How does a protein grip a surface rich in carboxylates? Acidic side chains are well solvated, so a binder that covers them must replace the water it displaces with suitably placed polar partners. The site considered here poses this problem on Prp, a ribosomal processing cysteine protease from Bacillota, and the binder is a nanobody.

Target sequence: MIRAEFFTFSDGESAGFRVSGHSGAGEAGYDIVCAAVSSAAYLVANAITDVAGIKASVHVKDGDMDCKIAPEDAEACAVLLKGLRFHLMALSRQYPQNIQIIDTEV

Starting nanobody: EVQLVESGGGLVQTGDSLRLSCAASGSILSGNSVAWFRQAPGKQRELVARVSRKGGTYYADFAKVRFTISRDTAKQTVYLQMSSLRPEDTAVYYCAVYYNIRWYWGQGTQVTVSS

Structure prediction before any mutation:
Amino acid sequence: MIRAEFFTFSDGESAGFRVSGHSGAGEAGYDIVCAAVSSAAYLVANAITDVAGIKASVHVKDGDMDCKIAPEDAEACAVLLKGLRFHLMALSRQYPQNIQIIDTEV
Amino acid sequence: EVQLVESGGGLVQTGDSLRLSCAASGSILSGNSVAWFRQAPGKQRELVARVSRKGGTYYADFAKVRFTISRDTAKQTVYLQMSSLRPEDTAVYYCAVYYNIRWYWGQGTQVTVSS
Repeated sequence: MIRAEFFTFSDGESAGFRVSGHSGAGEAGYDIVCAAVSSAAYLVANAITDVAGIKASVHVKDGDMDCKIAPEDAEACAVLLKGLRFHLMALSRQYPQNIQIIDTEV
Repeated sequence: EVQLVESGGGLVQTGDSLRLSCAASGSILSGNSVAWFRQAPGKQRELVARVSRKGGTYYADFAKVRFTISRDTAKQTVYLQMSSLRPEDTAVYYCAVYYNIRWYWGQGTQVTVSS
């Protein structure tokens, strides 16, 4: 089960994300879903850091990735972070046994 | 085109209250995130408080108890009510609006808190 967690500030603005959930044993098609989620997460993190030039906190570990932004960067990252959430919600409807979407206020 | 003019800064003593005002041109405060930032000597500009497009508020940790941001869209004015001021609050305070995918800034108003 892939866990895609989306963080929000107290005013509802997007604050970042964490994607986790690798398994020691994958079922048929699980690798494809993991690759799709990972690719989308990297796209958004790279767009924030390397394209928009925003100094985000990015941590990558085997099967676990997070990207967190400072409160003052919320507006600049909003389209990217909301776009990621929208995209992973659509994937979760296609693969409801593989992806869980979680929202957390920070 | 975009104009933000801060007022209400000055020299005050520790424990005093102060209300900053920011007058905006046109209707740019309607439907846009507005914020107060501050910059102390030798430090990076930092967010103090924000009112988002949807009306929610965010406060930096140092401001959560002592400061209140508010917006009057009829007057196109945003306020920062500051109470229990400390020497550490000494900075230039900037009004800002997030408009057309970037922050626009006022000229700033100096707040100095003496011990």

Residues are numbered sequentially along each chain, not by an antibody scheme. Every structure and binding outcome below comes from computation, and none has been measured.

The target offers F9 on a strand, S10, D11 and E13 in a loop, and a helical stretch that includes P71, E72, E75 and K82. The nanobody's CDR2 lies along the loop, its framework residues F37 and L47 rest on E72 and P71, and side chains from all three CDRs converge on E75. Edited positions always belong to the binder. Each trial is compared with the running best, initially the starting nanobody.

Trial 1 is R50N/Y98K. R50 in CDR2 forms salt bridges with target D11 and E75 and hydrogen bonds to the backbone of P71, while Y98 in CDR3 lies against E75. The pair is expected to reduce affinity greatly, and no reliable pose emerges. Losing a cation between two carboxylates is a plausible cause, although the lysine may also contribute.

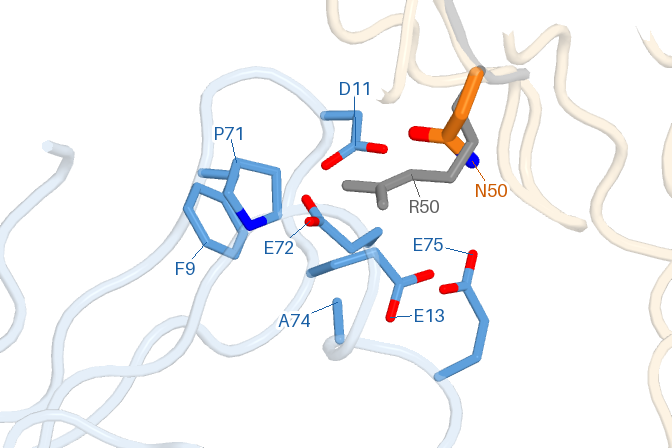
R50N overlaid on the earlier pose near D11, P71 and E75, with the old side chain gray, the new one orange and target residues blue. These views use one predicted model apiece and draw its polar contacts as dashes; the description keeps to bonds found in a majority of the models.

Trial 2, S33V/Y58I, replaces a CDR1 serine that hydrogen bonds to E75 and a CDR2 tyrosine that rests on F9, D11 and P71. It is predicted to be damaging, and the binder's placement becomes uncertain. Valine lacks the hydroxyl and isoleucine lacks the flat ring, so either loss could matter.

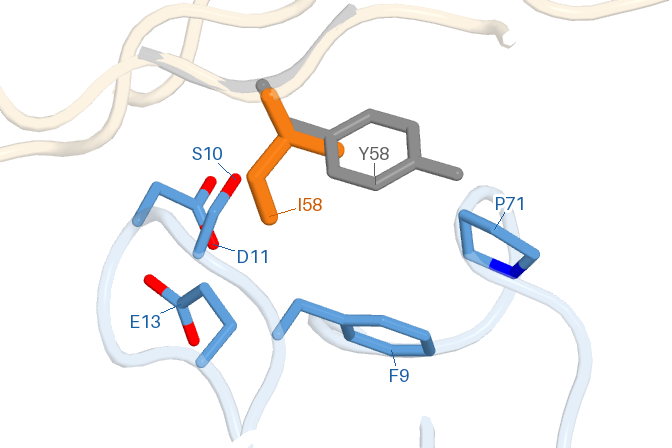
Y58I overlaid on the earlier pose beside target F9, D11 and P71.

In trial 3, G56S adds a side chain to a CDR2 glycine that only grazes D11. Affinity is expected to fall, with no dependable model of the complex. So slight a contact explains little, but the loop may need a backbone conformation that glycine adopts most easily.

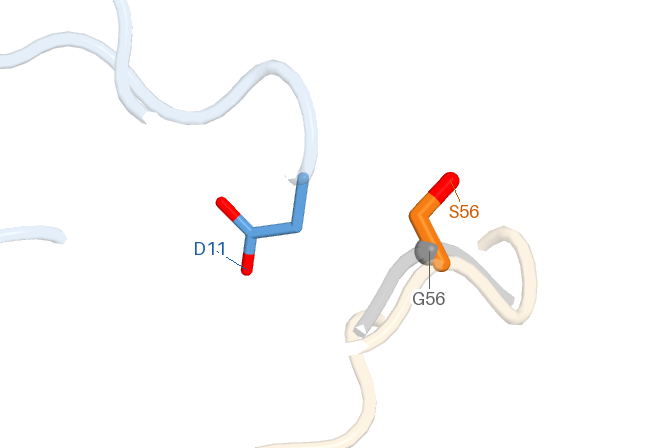
G56S near target D11.

Trial 4 makes S33K, exchanging the hydroxyl that bonds to E75 for a long cationic chain. This is predicted to be damaging and leaves the pose unresolved. Although the charge complements the site, lysine is probably too long for a spot where serine already reaches its partner.

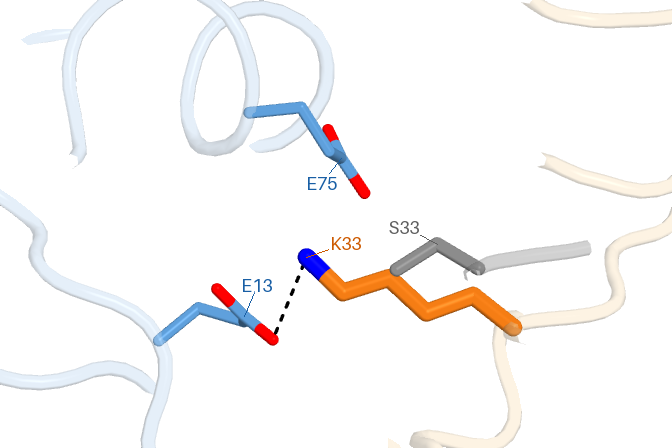
S33K with target E13 and E75.

Trial 5 puts two aromatics into CDR2 with R53F/T57Y. R53 sits near the like charge of target K82, and T57 hydrogen bonds through its backbone to S10. The combination is expected to reduce affinity, and no trustworthy pose results. Any relief of repulsion seems to be outweighed, perhaps by the bulk of one or both rings.

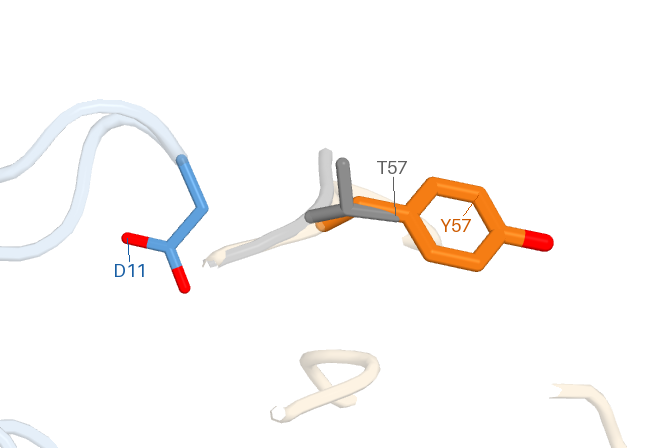
T57Y near target D11.

Trial 6 is Y98L alone, replacing the ring that lies against E75. The predicted damage is severe, and the binder has no well-defined position. Leucine may suit this spot poorly because it offers a neighboring carboxylate nothing polar.

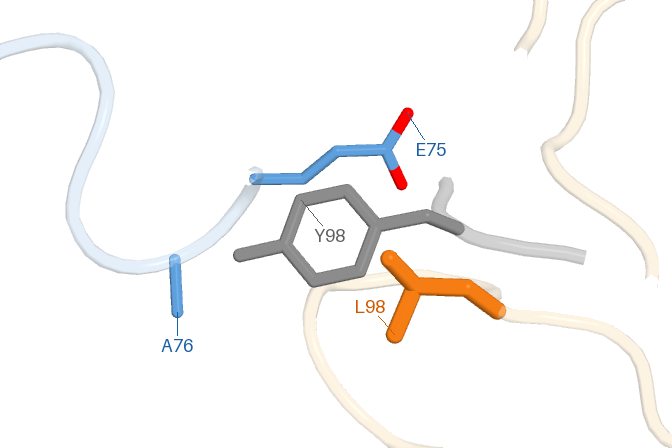
Y98L beside target E75 and A76.

With G56T, trial 7 gives the glycine at the edge of D11 a branched polar side chain. The edit is expected to reduce affinity, and the docking is uncertain. Like serine, threonine may restrict the loop's backbone.

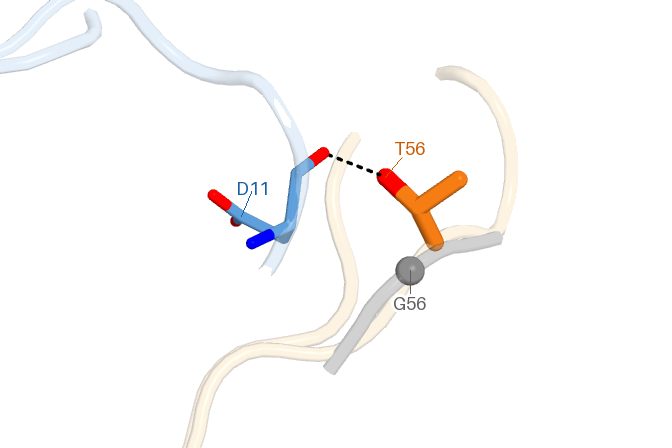
G56T near target D11.

Trial 8, G56R, offers D11 a positive charge from the same glycine position. A large loss of affinity is predicted, without a credible pose. Three chemically distinct side chains now point toward a limit of space or conformation that opposite charge cannot overcome.

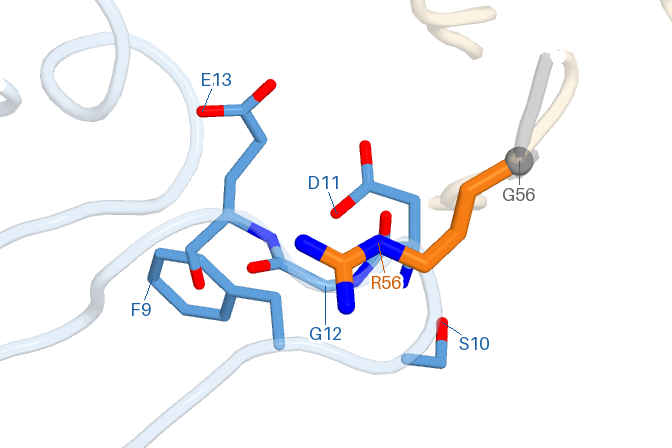
G56R overlaid on the earlier pose along the target loop around D11 and E13.

Trial 9 combines Y58W/Y98N, changing the tyrosine on F9, D11 and P71 and the tyrosine on E75. The pair is expected to enhance affinity and becomes the running best. W58 and N98 keep their predecessors' partners, while binder S52 and W103 gain hydrogen bonds to the backbones of D11 and E72, respectively. A broader ring may cover the phenylalanine and proline better, and a small amide may let the binder settle closer, but the two effects cannot be separated.

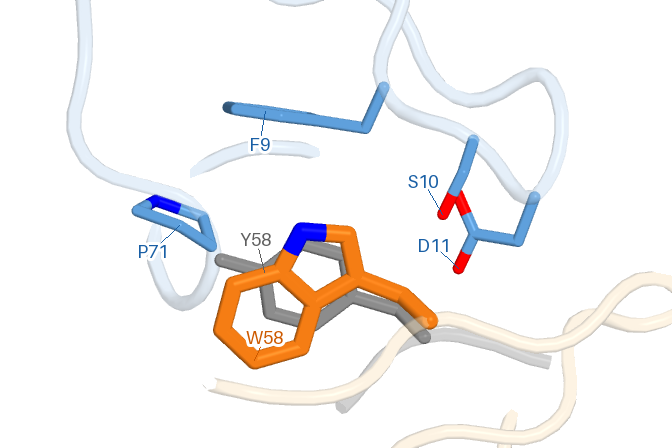
Y58W against target F9, D11 and P71.

Trial 10 is S33Y/T57F. S33 still hydrogen bonds to E75, and the backbone of T57 now bonds to both S10 and the backbone of D11. These edits are predicted to be highly damaging, and the pose cannot be established. Large rings could crowd E75 or disturb the close approach of the two backbones.

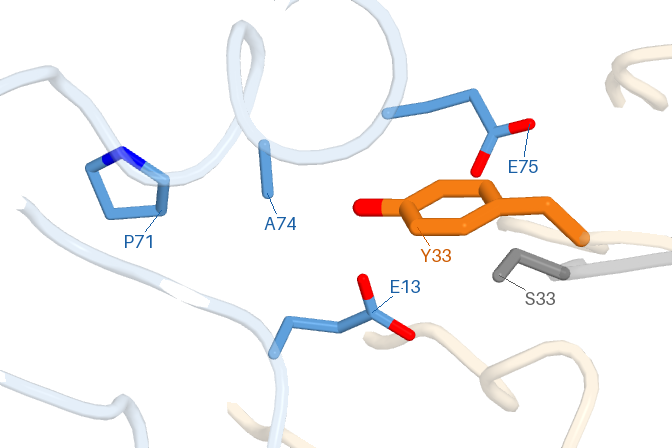
S33Y with target E13, P71 and E75.

In trial 11, N98H replaces the amide resting on E75 with an imidazole. Affinity is expected to drop sharply, and no convincing complex forms in the model. Histidine is polar too, so polarity alone seems insufficient, and the exact shape may matter. The contacts do not settle why.

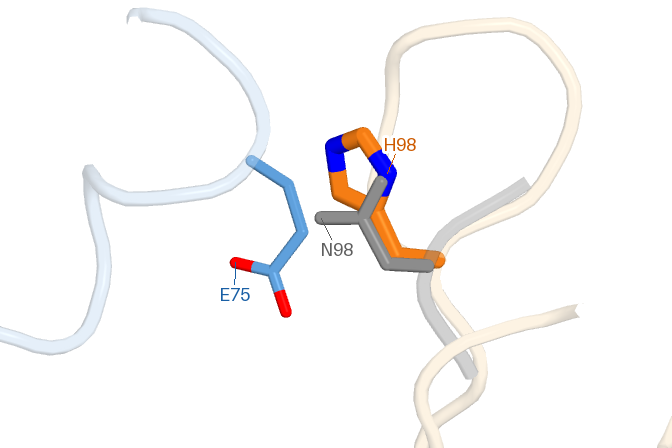
N98H beside target E75.

Trial 12, G56L/T57I, alters the glycine that brushes D11 and the threonine whose backbone bonds to S10 and D11. It is predicted to be very damaging, with the binding geometry left in doubt. Losing the glycine fits the earlier pattern, though isoleucine may add a cost of its own.

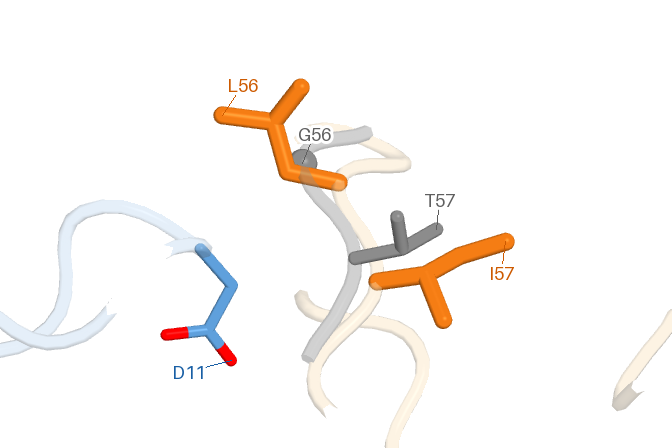
G56L and T57I near target D11.

Trial 13 makes W103Y in CDR3, where the tryptophan hydrogen bonds to the backbone of E72. This is expected to reduce affinity substantially, and no secure pose is found. Tyrosine can also donate a hydrogen bond, but from a different place than the indole NH, so it may miss that backbone.

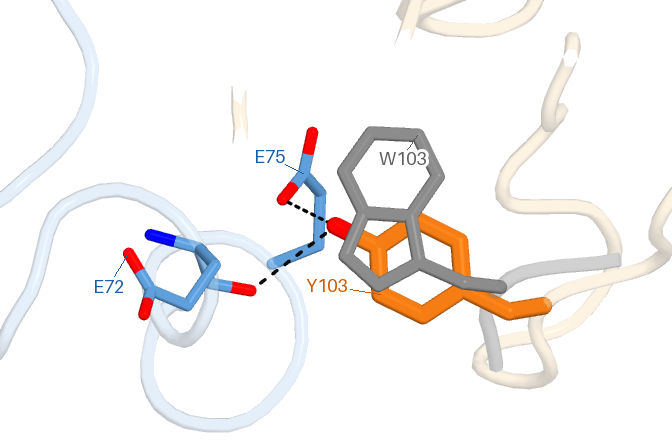
W103Y with target E72 and E75.

Trial 14 trims two side chains with S52G/I101A. S52 in CDR2 contacts D11 and E13 and bonds to the D11 backbone, while I101 in CDR3 only skims E75 and A76. The change is predicted to be advantageous and is carried forward as the running best. Both new residues make only faint contact, but binder S33 and the backbone of R53 gain hydrogen bonds to E13, which also forms a salt bridge with R53. Removing the serine side chain may make room for E13, although the alanine could share the credit.

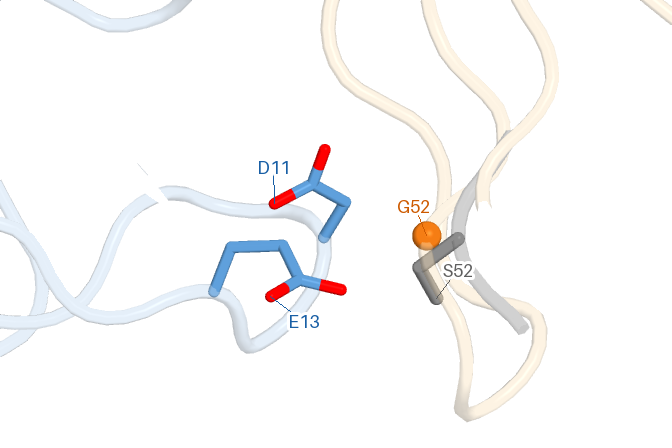
S52G beside target D11 and E13.

In trial 15, W103K puts a cation in place of the tryptophan bonded to the E72 backbone. A steep fall in affinity is expected. K103 does form a salt bridge with E75, but the E72 bond disappears, S33 stops packing against E75, and R53 loses its hydrogen bond and salt bridge to E13. The new ion pair apparently cannot repay the disruption elsewhere.

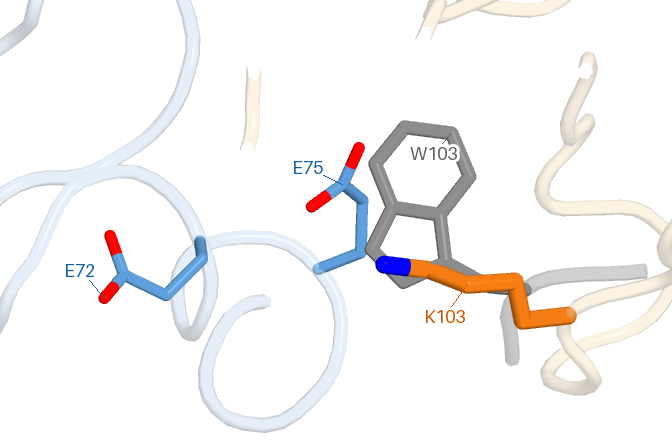
W103K near target E72 and E75, with the old binder overlaid on the new pose.

Trial 16 is R53K/G56D. R53 engages E13 while remaining close to K82, and G56 lightly touches D11. The pair is predicted to be strongly damaging and yields no reliable placement. Aspartate both removes the glycine and brings negative charge toward D11, a likely cause, so the lysine cannot be judged separately.

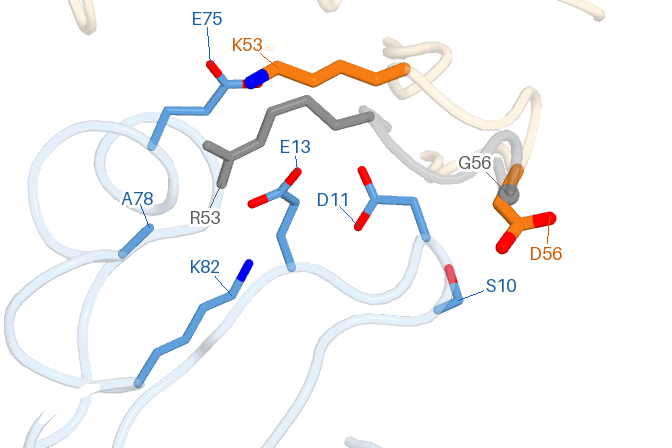
R53K and G56D with target D11, E13 and K82.

Trial 17 makes R50K/G52E. R50 bridges D11 and E75, bonds to the P71 backbone and now also rests on E13, while G52 just reaches D11 and E13. Together the edits are expected to reduce affinity greatly, leaving the pose undetermined. A glutamate beside two target carboxylates probably brings both crowding and repulsion.

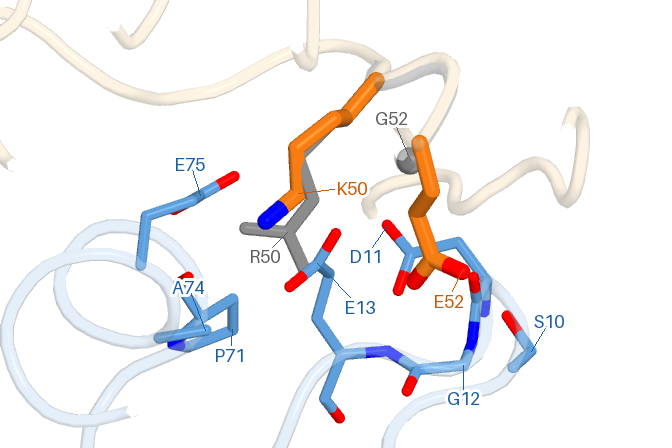
R50K and G52E overlaid on the earlier pose near target D11, E13 and E75.

Trial 18 applies R50K alone to the arginine contacting D11, E13, P71 and E75. It is expected to enhance affinity greatly and becomes the running best. K50 retains the salt bridges and the P71 backbone bond, and packs against D11 instead of E13. Its compact ammonium group may fit among the carboxylates better than a broad guanidinium. The comparison also identifies G52E as the source of the predicted damage in trial 17.

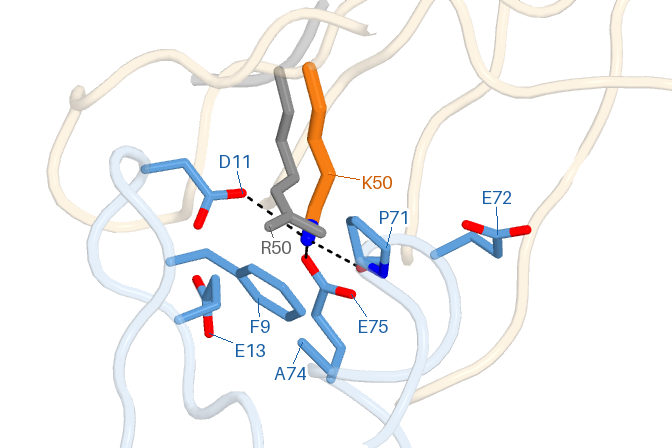
R50K among target D11, E13, P71 and E75.

Trial 19, T57N, changes the residue whose backbone bonds to S10 and D11. It is predicted to be tolerated, with essentially no change, so the running best keeps threonine. N57 preserves the same bonds, as is reasonable when the main chain does the work and the side chain stays small and polar.

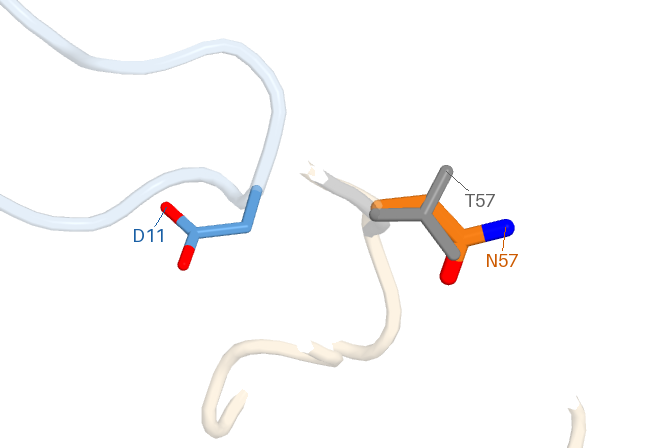
T57N near target D11.

The best design overall is that of trial 18, carrying R50K/S52G/Y58W/Y98N/I101A. It has a confidently modelled interface and is predicted to bind far better than the starting nanobody.

Final nanobody: EVQLVESGGGLVQTGDSLRLSCAASGSILSGNSVAWFRQAPGKQRELVAKVGRKGGTWYADFAKVRFTISRDTAKQTVYLQMSSLRPEDTAVYYCAVNYNARWYWGQGTQVTVSS

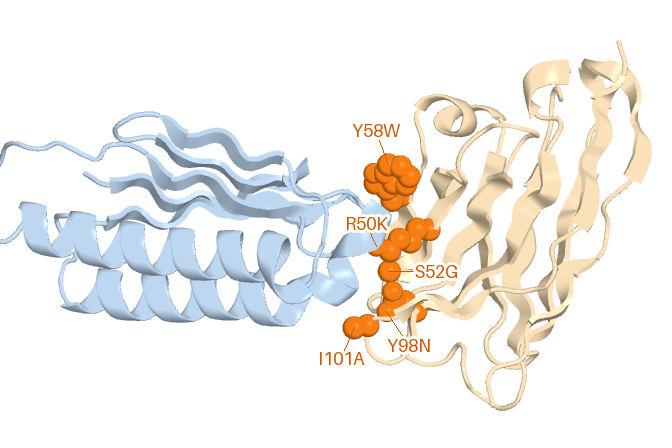
The final complex, with the target pale blue, the binder pale orange and side chains that differ from the start as orange spheres.

For this target, the predictions favor a precisely placed cation at binder position 50, with lysine preferred to arginine, bridging target D11 and E75. Around it they favor small polar residues, with S33 bonding to E13 and E75 and N98 resting on E75, while R53 pairs with E13. Tryptophan at 58 covers F9 and P71, tryptophan at 103 bonds to the E72 backbone, and framework F37 and L47 lie against the same helical stretch. The evidence for W58 and N98 is joint, as is that for G52 and A101.

Along the target loop, the predictions favor glycine at 52 and 56 and a small polar residue at 57, whose backbone bonds to S10 and D11. They argue against bulk at 33, any tested side chain at 56, leucine or histidine at 98, replacing W103, and acidic residues facing D11 and E13. Added positive charge at 33, 56 or 103 is also predicted to be damaging, so even on this acidic surface a cation seems useful only where it fits.